Student: The target is a bacterial DUF433 domain-containing protein.

Target sequence: MHIPTLDKNLPITVDPNIVSGTPVFRGTRVPVQTLFDYLADGYTLEEFLDNFPTVKREDAIQILEQATQYLRVGAVQS

Starting binder: SNLSSSEAESILEMIAEQLFKVLFKLIARKRAASGDNPEVVWAAAAKGELSPAQQKKYEAFLDEGKELLRKLIRGEKP

Modelled complex:
Amino acid sequence: MHIPTLDKNLPITVDPNIVSGTPVFRGTRVPVQTLFDYLADGYTLEEFLDNFPTVKREDAIQILEQATQYLRVGAVQS
Amino acid sequence: SNLSSSEAESILEMIAEQLFKVLFKLIARKRAASGDNPEVVWAAAAKGELSPAQQKKYEAFLDEGKELLRKLIRGEKP
């Protein structure tokens, strides 16, 4: 029980033809990493979405919720 | 959106690692003036080597970081 179960319905696309296989928000060319870079610098979710309007709010929230769930089950201590 | 189980696990690991870095950075900025050393606790947590006292600090840091993140999701600056 060391690794949390992943929901396969993540709103993320990995395609070699899109940003060289970088994980992007589905339906976009915006890297998921860009969301985390914005939040790490203290920008709000709204500020991120204003700069990347092709990204759906629901998709960004789902990604953040999945990442938070991973931390709750001790992903750091695996 | 049809990730294999191994692809989904790799992506979850990446997004959880990025969230961990976000929470650390937000907390470190807030606590820089107080003289606390969150880096020691976070480094111990990454190795799975938390003492009982460090475990309490780590859990408090996670709770604080999650609240800062919720503010950013709501459109509030910490």
């Amino acid at each position: 029980m060391h690794i949390p179960t992943l929901d396969k319905n993540l709103p993320i696309t990995v395609d070699p033809n899109i940003v060289s296989g970088t994980p992007v928000f589905r339906g976009t060319r915006v890297p998921v990493q860009t969301l985390f870079d914005y939040l790490a610098d203290g920008y709000t979710l709204e500020e991120f979405l204003d700069n990347f309007p092709t990204v759906k709010r629901e998709d960004a929230i789902q990604i953040l919720e999945q990442a938070t769930q991973y931390l709750r089950v001790g992903a750091v201590q695996s | 959106s049809n990730l294999s189980s191994s692809e989904a696990e790799s992506i979850l690991e990446m997004i959880a690692e990025q969230l961990f870095k976000v929470l650390f950075k937000l907390i470190a900025r807030k606590r820089a003036a107080s003289g606390d050393n969150p880096e020691v606790v976070w480094a111990a947590a990454a190795k799975g080597e938390l003492s009982p006292a460090q475990q309490k600090k780590y859990e408090a840091f996670l709770d604080e970081g999650k609240e800062l993140l919720r503010k950013l999701i709501r459109g509030e600056k910490p």

Tutor: All structures and binding outcomes here are computed predictions, not measurements.

Student: The binder's W42, in helix 2, has no steady target contact. Does W42F leave predicted binding unchanged?

Tutor: No, predicted binding goes up, and this mutant becomes the reference, the design that further edits build on. F42 makes no steady contact either, so the effect may be indirect. Binder L69 now meets target L39, while binder K25 loses its salt bridge to target D41.

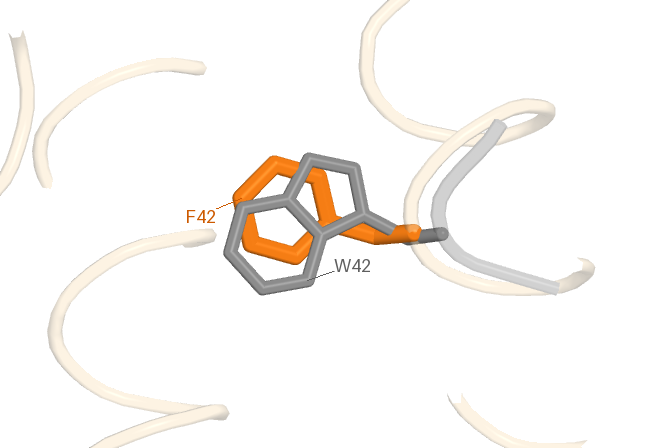
W42F, with no target residue near enough to draw; close-ups show old side chains gray, new ones orange and target residues blue. These views use one predicted model apiece and draw its polar contacts as dashes; some don't hold up in repeat predictions, and the text doesn't count them.

Student: In helix 1, M14 touches target P23, and A16 target Y70. If M14F/A16M were the only difference from the reference, would binding remain the same?

Tutor: No, it is predicted to decrease. F14 adds target V32 and Q33, and M16 adds target L71. The extra bulk may fit poorly despite the added contacts, though neither edit is isolated.

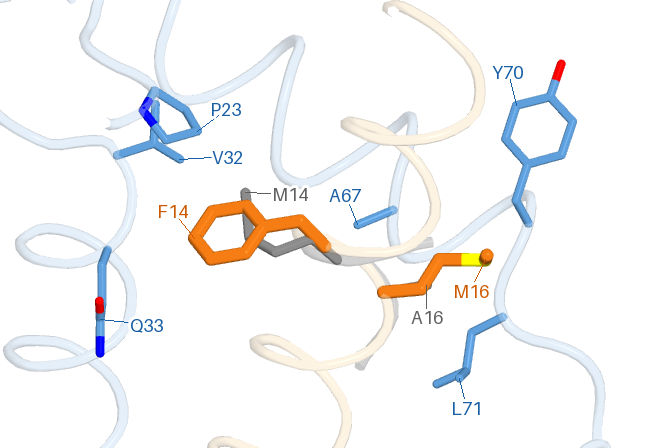
M14F/A16M with target P23, V32, Q33, A67, Y70 and L71.

Student: L12 in helix 1 lies against target L6, L10 and Y70, and L69 in helix 3 against target L39. What is the expected affinity change for L12R/L69F?

Tutor: A decrease. R12 keeps only target Y70, and F69 shifts to target L64. A charge probably suits leucine's greasy patch badly, but L69F may contribute.

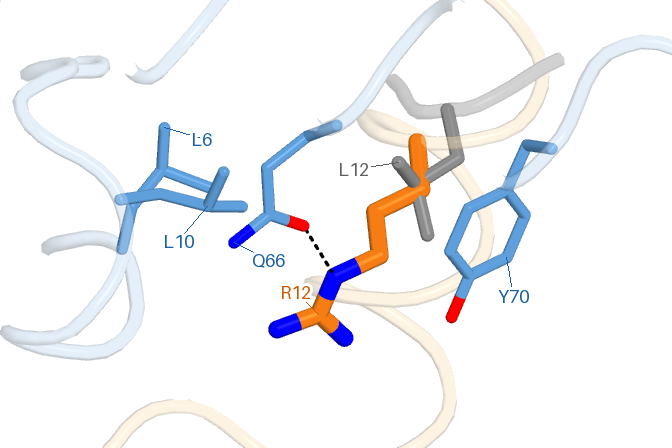
L12R with target L6, L10, Q66 and Y70.

Student: In helix 1, E13 touches target Y70, and L19 sits among target F36, A67, T68 and L71. Claim: E13K/L19Q binds better than the reference. Agree or disagree?

Tutor: Disagree; it is predicted to bind worse. K13 still touches target Y70. Q19 loses target L71 but hydrogen-bonds to T68 and the L64 backbone. In this setting those bonds may not repay burying an amide, or the charge reversal may cost something.

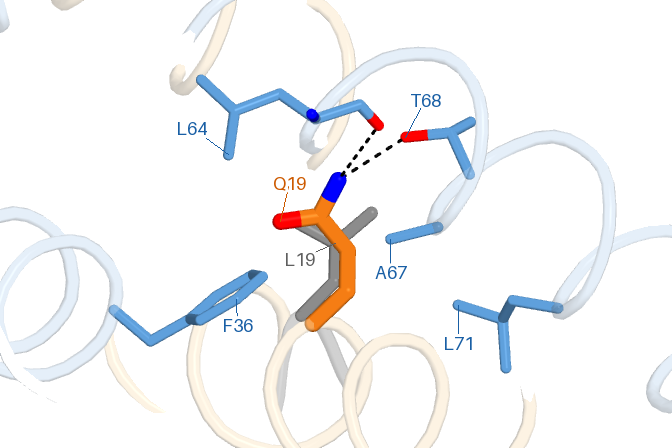
L19Q with target F36, L64, A67, T68 and L71.

Student: The binder's loop residue K77 touches target T44, hydrogen-bonds to the G42 backbone and forms a salt bridge with E47. Does L19Q/K77I, replacing that same leucine too, leave binding unchanged?

Tutor: No, predicted binding falls sharply. The binder cannot be placed on the target with confidence, so there are no contacts to explain why.

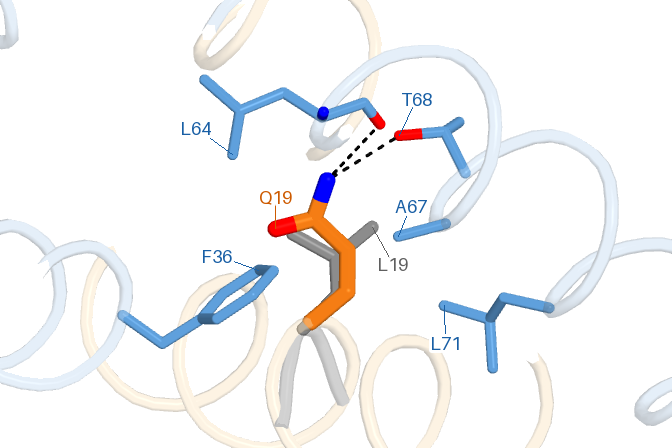
L19Q with target F36, L64, A67, T68 and L71.

Student: In helix 1, A16 touches target Y70, while L26 only grazes target L39, A40 and G42. With just A16M/L26E, would binding remain the same?

Tutor: No, a large decrease is predicted. M16 adds target A67 and L71, E26 has no steady contact, and binder L69 loses target L39. Crowding at 16 or an acid near target D41 could be responsible.

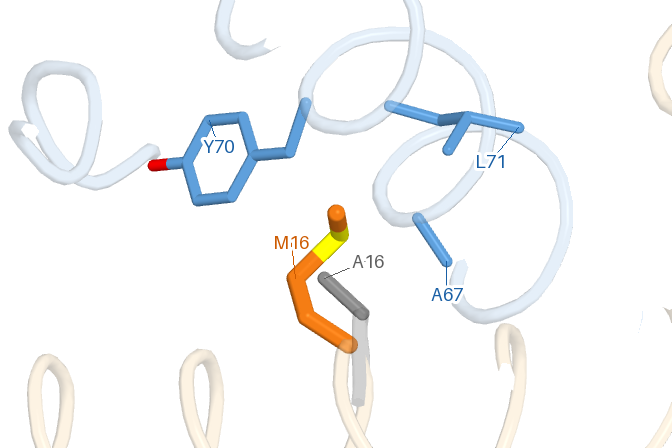
A16M with target A67, Y70 and L71.

Student: E9 in helix 1 hydrogen-bonds to target Y70, and K66 in helix 3 brushes target T68. What affinity change is expected for E9D/K66G?

Tutor: None to speak of, so the reference stays. Both contacts vanish, while binder K25 and D63 gain salt bridges to target D41 and R72 respectively, perhaps compensating.

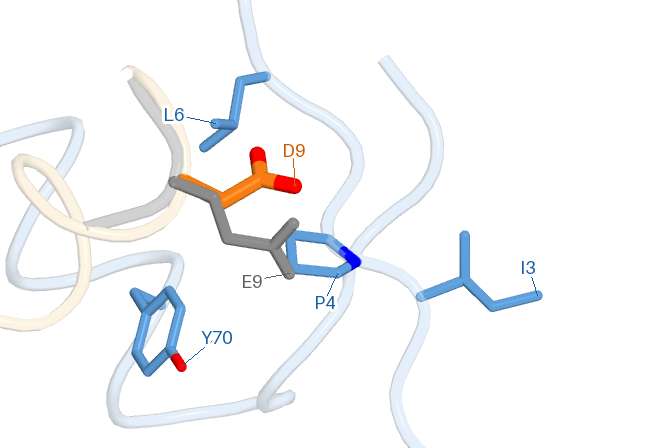
E9D with target I3, P4, L6 and Y70.

Student: In helix 1, I15 contacts target F36, I63 and A67. Q18 rests against target Q33 and F36, hydrogen-bonding to the former. Claim: I15L/Q18M is a better binder. Agree or disagree?

Tutor: Agree, it is predicted to bind better, and both edits carry forward. L15 adds target I12, which binder I11 loses, and M18 keeps both neighbours without the hydrogen bond. Leucine's shape and preference for helices may help, but the credit cannot be divided.

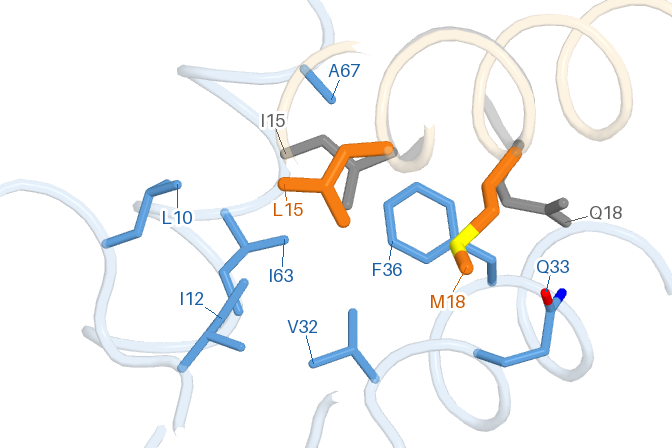
I15L/Q18M with target L10, I12, V32, Q33, F36, I63 and A67.

Student: I11 in helix 1 now touches target L6 and V14, and binder K66 meets target T68. Does I11M/K66V leave binding unchanged?

Tutor: No, modelled binding goes up, making this the reference. M11 reaches target L10 and I12 instead, V66 keeps target T68, and binder D63 gains a salt bridge to target R72. Flexible methionine may suit that hydrophobic loop, though either edit could be responsible.

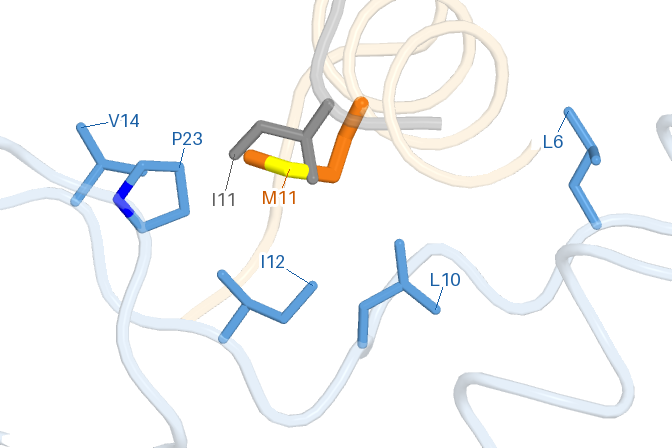
I11M with target L6, L10, I12, V14 and P23.

Student: Binder loop residues L3 and G75 skim target K8 and T44 respectively, and L23 in helix 1 just reaches target L71. If L3V/L23R/G75T were the only difference, would binding remain the same?

Tutor: No, it is expected to decrease greatly. V3 and T75 have no steady contacts, R23 only grazes target T68 and L71, and binder D63 loses its salt bridge. Arginine may be unwelcome there, or the loop may need glycine's flexibility; the contacts do not settle it.

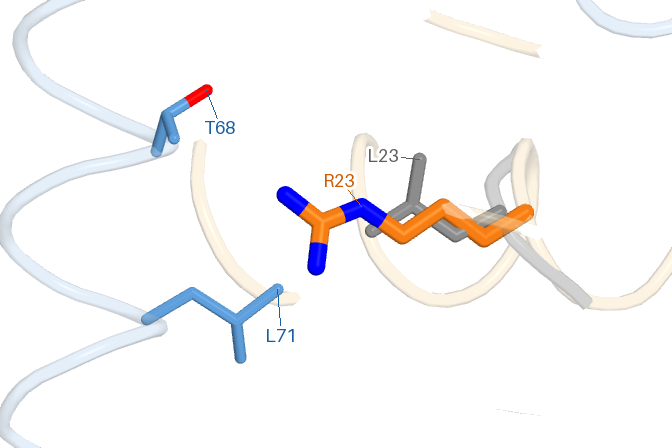
L23R with target T68 and L71.

Student: Binder L19 still sits among target F36, A67, T68 and L71. What is the expected affinity change for L19F?

Tutor: A large decrease. F19 keeps those neighbours and adds target L64, but binder E9 and R29 lose hydrogen bonds to target Y70 and the D41 backbone. The rigid ring is probably too bulky and shifts the helix.

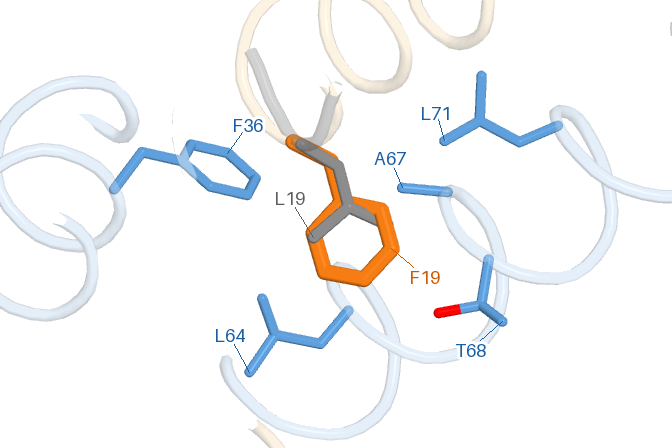
L19F with target F36, L64, A67, T68 and L71.

Student: In helix 1, E9 hydrogen-bonds to target Y70, and R29 to the backbone of target A40 and D41. Claim: E9Q/R29G beats the reference. Agree or disagree?

Tutor: Disagree; predicted binding is about equal, and the edits are not kept. Q9 preserves the bond to target Y70, while G29 loses contact, suggesting that arginine's bonds add little here.

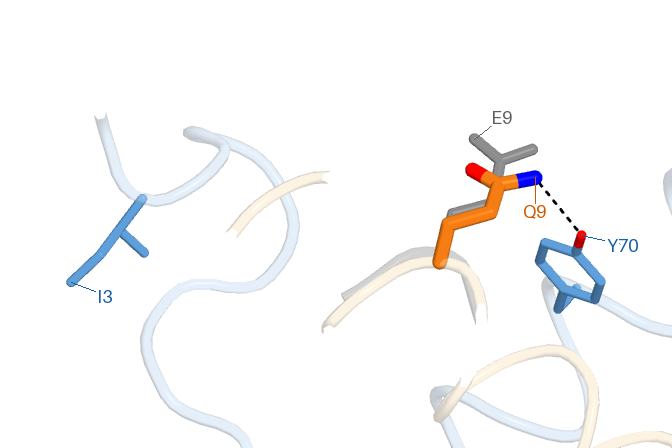
E9Q with target I3 and Y70.

Student: Binder G35, in a loop, has no steady contact, and L19 has its usual target neighbours, F36, A67, T68 and L71. Does L19Q/G35F leave binding unchanged?

Tutor: No, predicted binding goes up, and this becomes the reference. Q19 keeps target F36, A67 and L71 and hydrogen-bonds to T68 and the L64 and T68 backbones. F35 makes no steady contact, but binder F42 and Y58 now engage target L71. Since earlier L19Q mutants fare worse, the gain may depend on G35F or on the edits adopted in between.

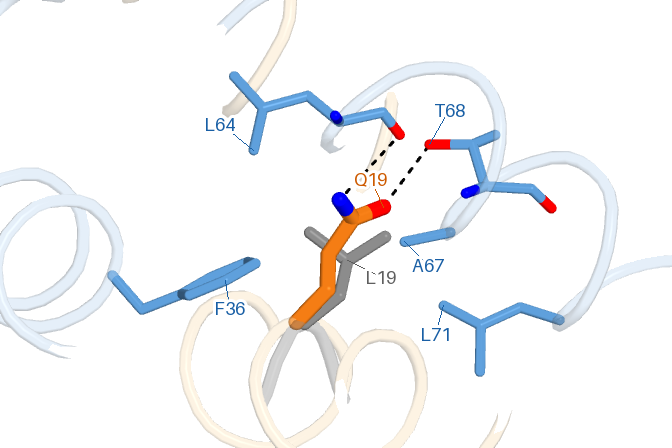
L19Q with target F36, L64, A67, T68 and L71.

Student: Binder L12 touches target L6, Q66 and Y70, and L62 in helix 3 touches target L71 and R72. With only L12Y/L62F, would binding remain the same?

Tutor: No, it is predicted to decrease. Y12 adds target D7 and L10, bonding to the D7 backbone, and F62 keeps its neighbours. Binder Q19 and Y58 lose hydrogen bonds to the backbone of target T68 and L71, so either ring may nudge the binder out of place.

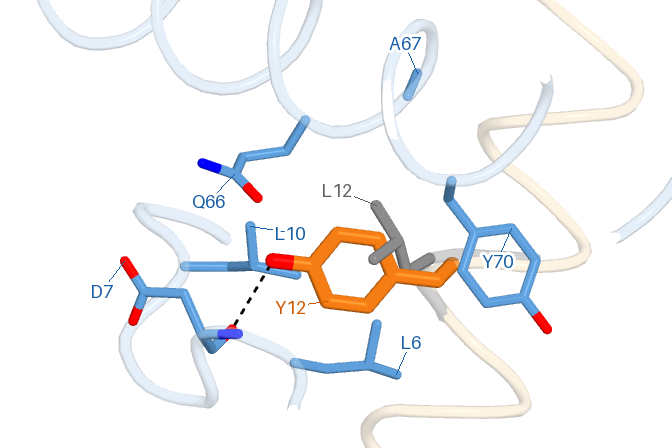
L12Y with target L6, D7, L10, Q66, A67 and Y70.

Student: The binder's loop residue D36 has no steady target contact. What affinity change is expected for D36E?

Tutor: None to speak of, and the reference stays. E36 has no steady contact either and keeps the charge, so presumably little changes.

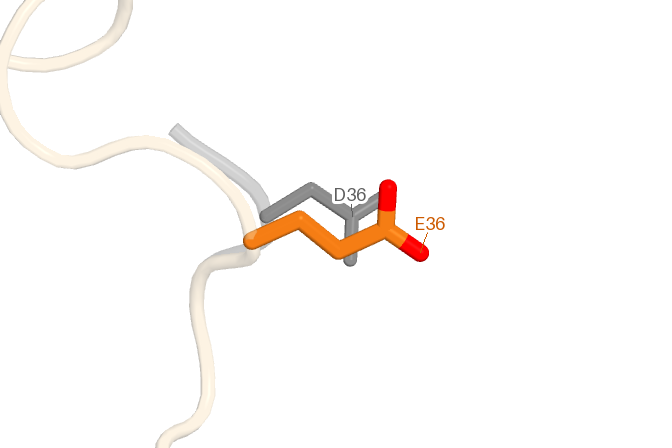
D36E, with no target residue near enough to draw.

Student: Binder L12 meets target L6, Q66 and Y70, while G48, in a binder loop, has no steady partner. Claim: L12F/G48E binds better. Agree or disagree?

Tutor: Disagree; modelled binding is worse. F12 adds target L10, but binder M11 loses target P23. Taken with the arginine and tyrosine mutants, this suggests leucine fits best, though each replacement comes with another edit.

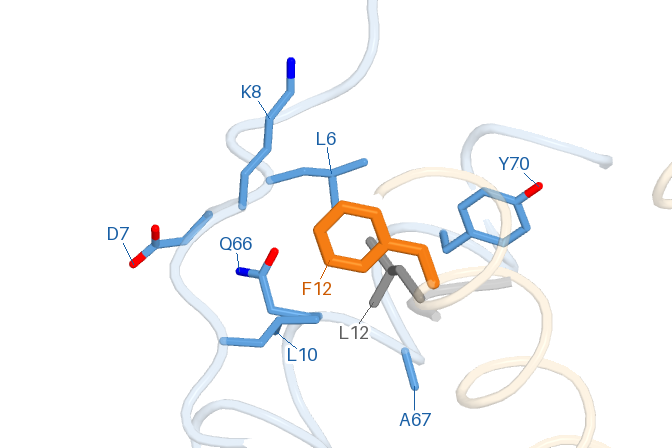
L12F with target L6, D7, K8, L10, Q66, A67 and Y70.

Student: Binder K77 still engages target G42, T44 and E47. Does K77N leave binding unchanged?

Tutor: Yes, predicted binding is about the same, and the reference keeps lysine. N77 loses all those contacts, salt bridge included. Water may compete well for such interactions, leaving little net benefit.

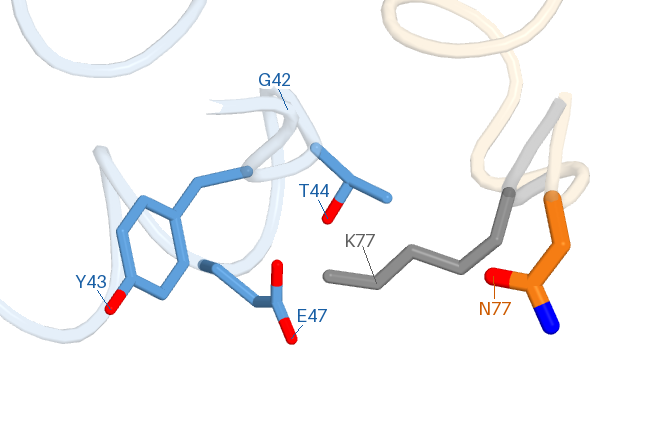
K77N with target G42, Y43, T44 and E47.

Student: Binder M18 lies against target Q33 and F36; A32 in a loop and R70 in helix 3 have no steady target contacts. If M18Q/A32G/R70E were the only difference, would binding remain the same?

Tutor: No, it is predicted to increase, and the edits are kept. Q18 regains its hydrogen bond to target Q33, and binder R29 re-engages target A40 and D41. The restored bond may help, but G32 and E70, though without steady contacts, could act indirectly.

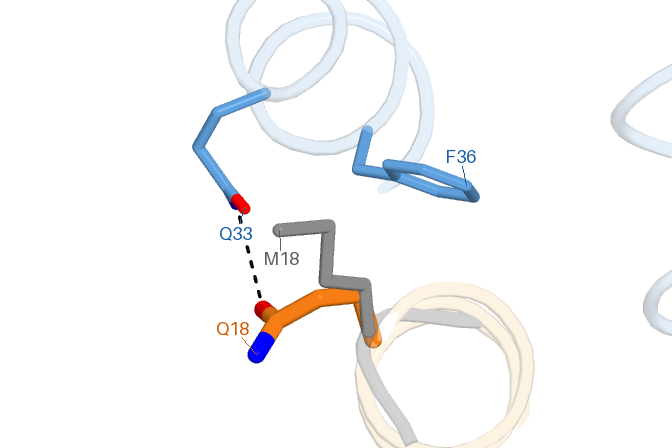
M18Q with target Q33 and F36.

Student: Which design is best overall?

Tutor: That last mutant, predicted to bind far better than the start. It carries I11M/L19Q/I15L in helix 1 and A32G/G35F/W42F/K66V/R70E elsewhere.

Final binder: SNLSSSEAESMLEMLAEQQFKVLFKLIARKRGASFDNPEVVFAAAAKGELSPAQQKKYEAFLDEGVELLEKLIRGEKP

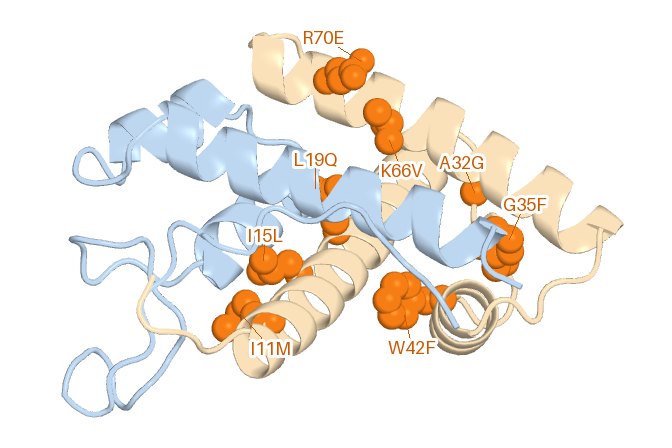
The final complex, with the target pale blue, the binder pale orange and side chains that differ from the start as orange spheres.

Student: What does this target want from a binder?

Tutor: The predictions favor a mostly hydrophobic face on helix 1, with moderately sized side chains. Binder M11, L12 and L15 cover target L6, L10, I12, F36 and Y70. Small A16 and F20 meet target L71, and V22 meets target F36, L39 and A40. Glutamines at binder 18 and 19 can combine packing with hydrogen bonds to target Q33 and T68, although Q19 is favored only in one combination.

On helix 3, Y58, L62 and acidic D63 engage target L71 and R72. Hydrophobic L69, L72 and I73 cover target L39 and L64, and binder L72 bonds backbone to backbone with target L45.

The clearest thing to avoid is phenylalanine at binder 19. Less certainly, because the edits come in groups, the predictions disfavor arginine or rings at 12, methionine at 16, and charges at 23 or 26. The polar contacts of binder R29 and K77 appear dispensable, and added contacts alone do not promise stronger predicted binding.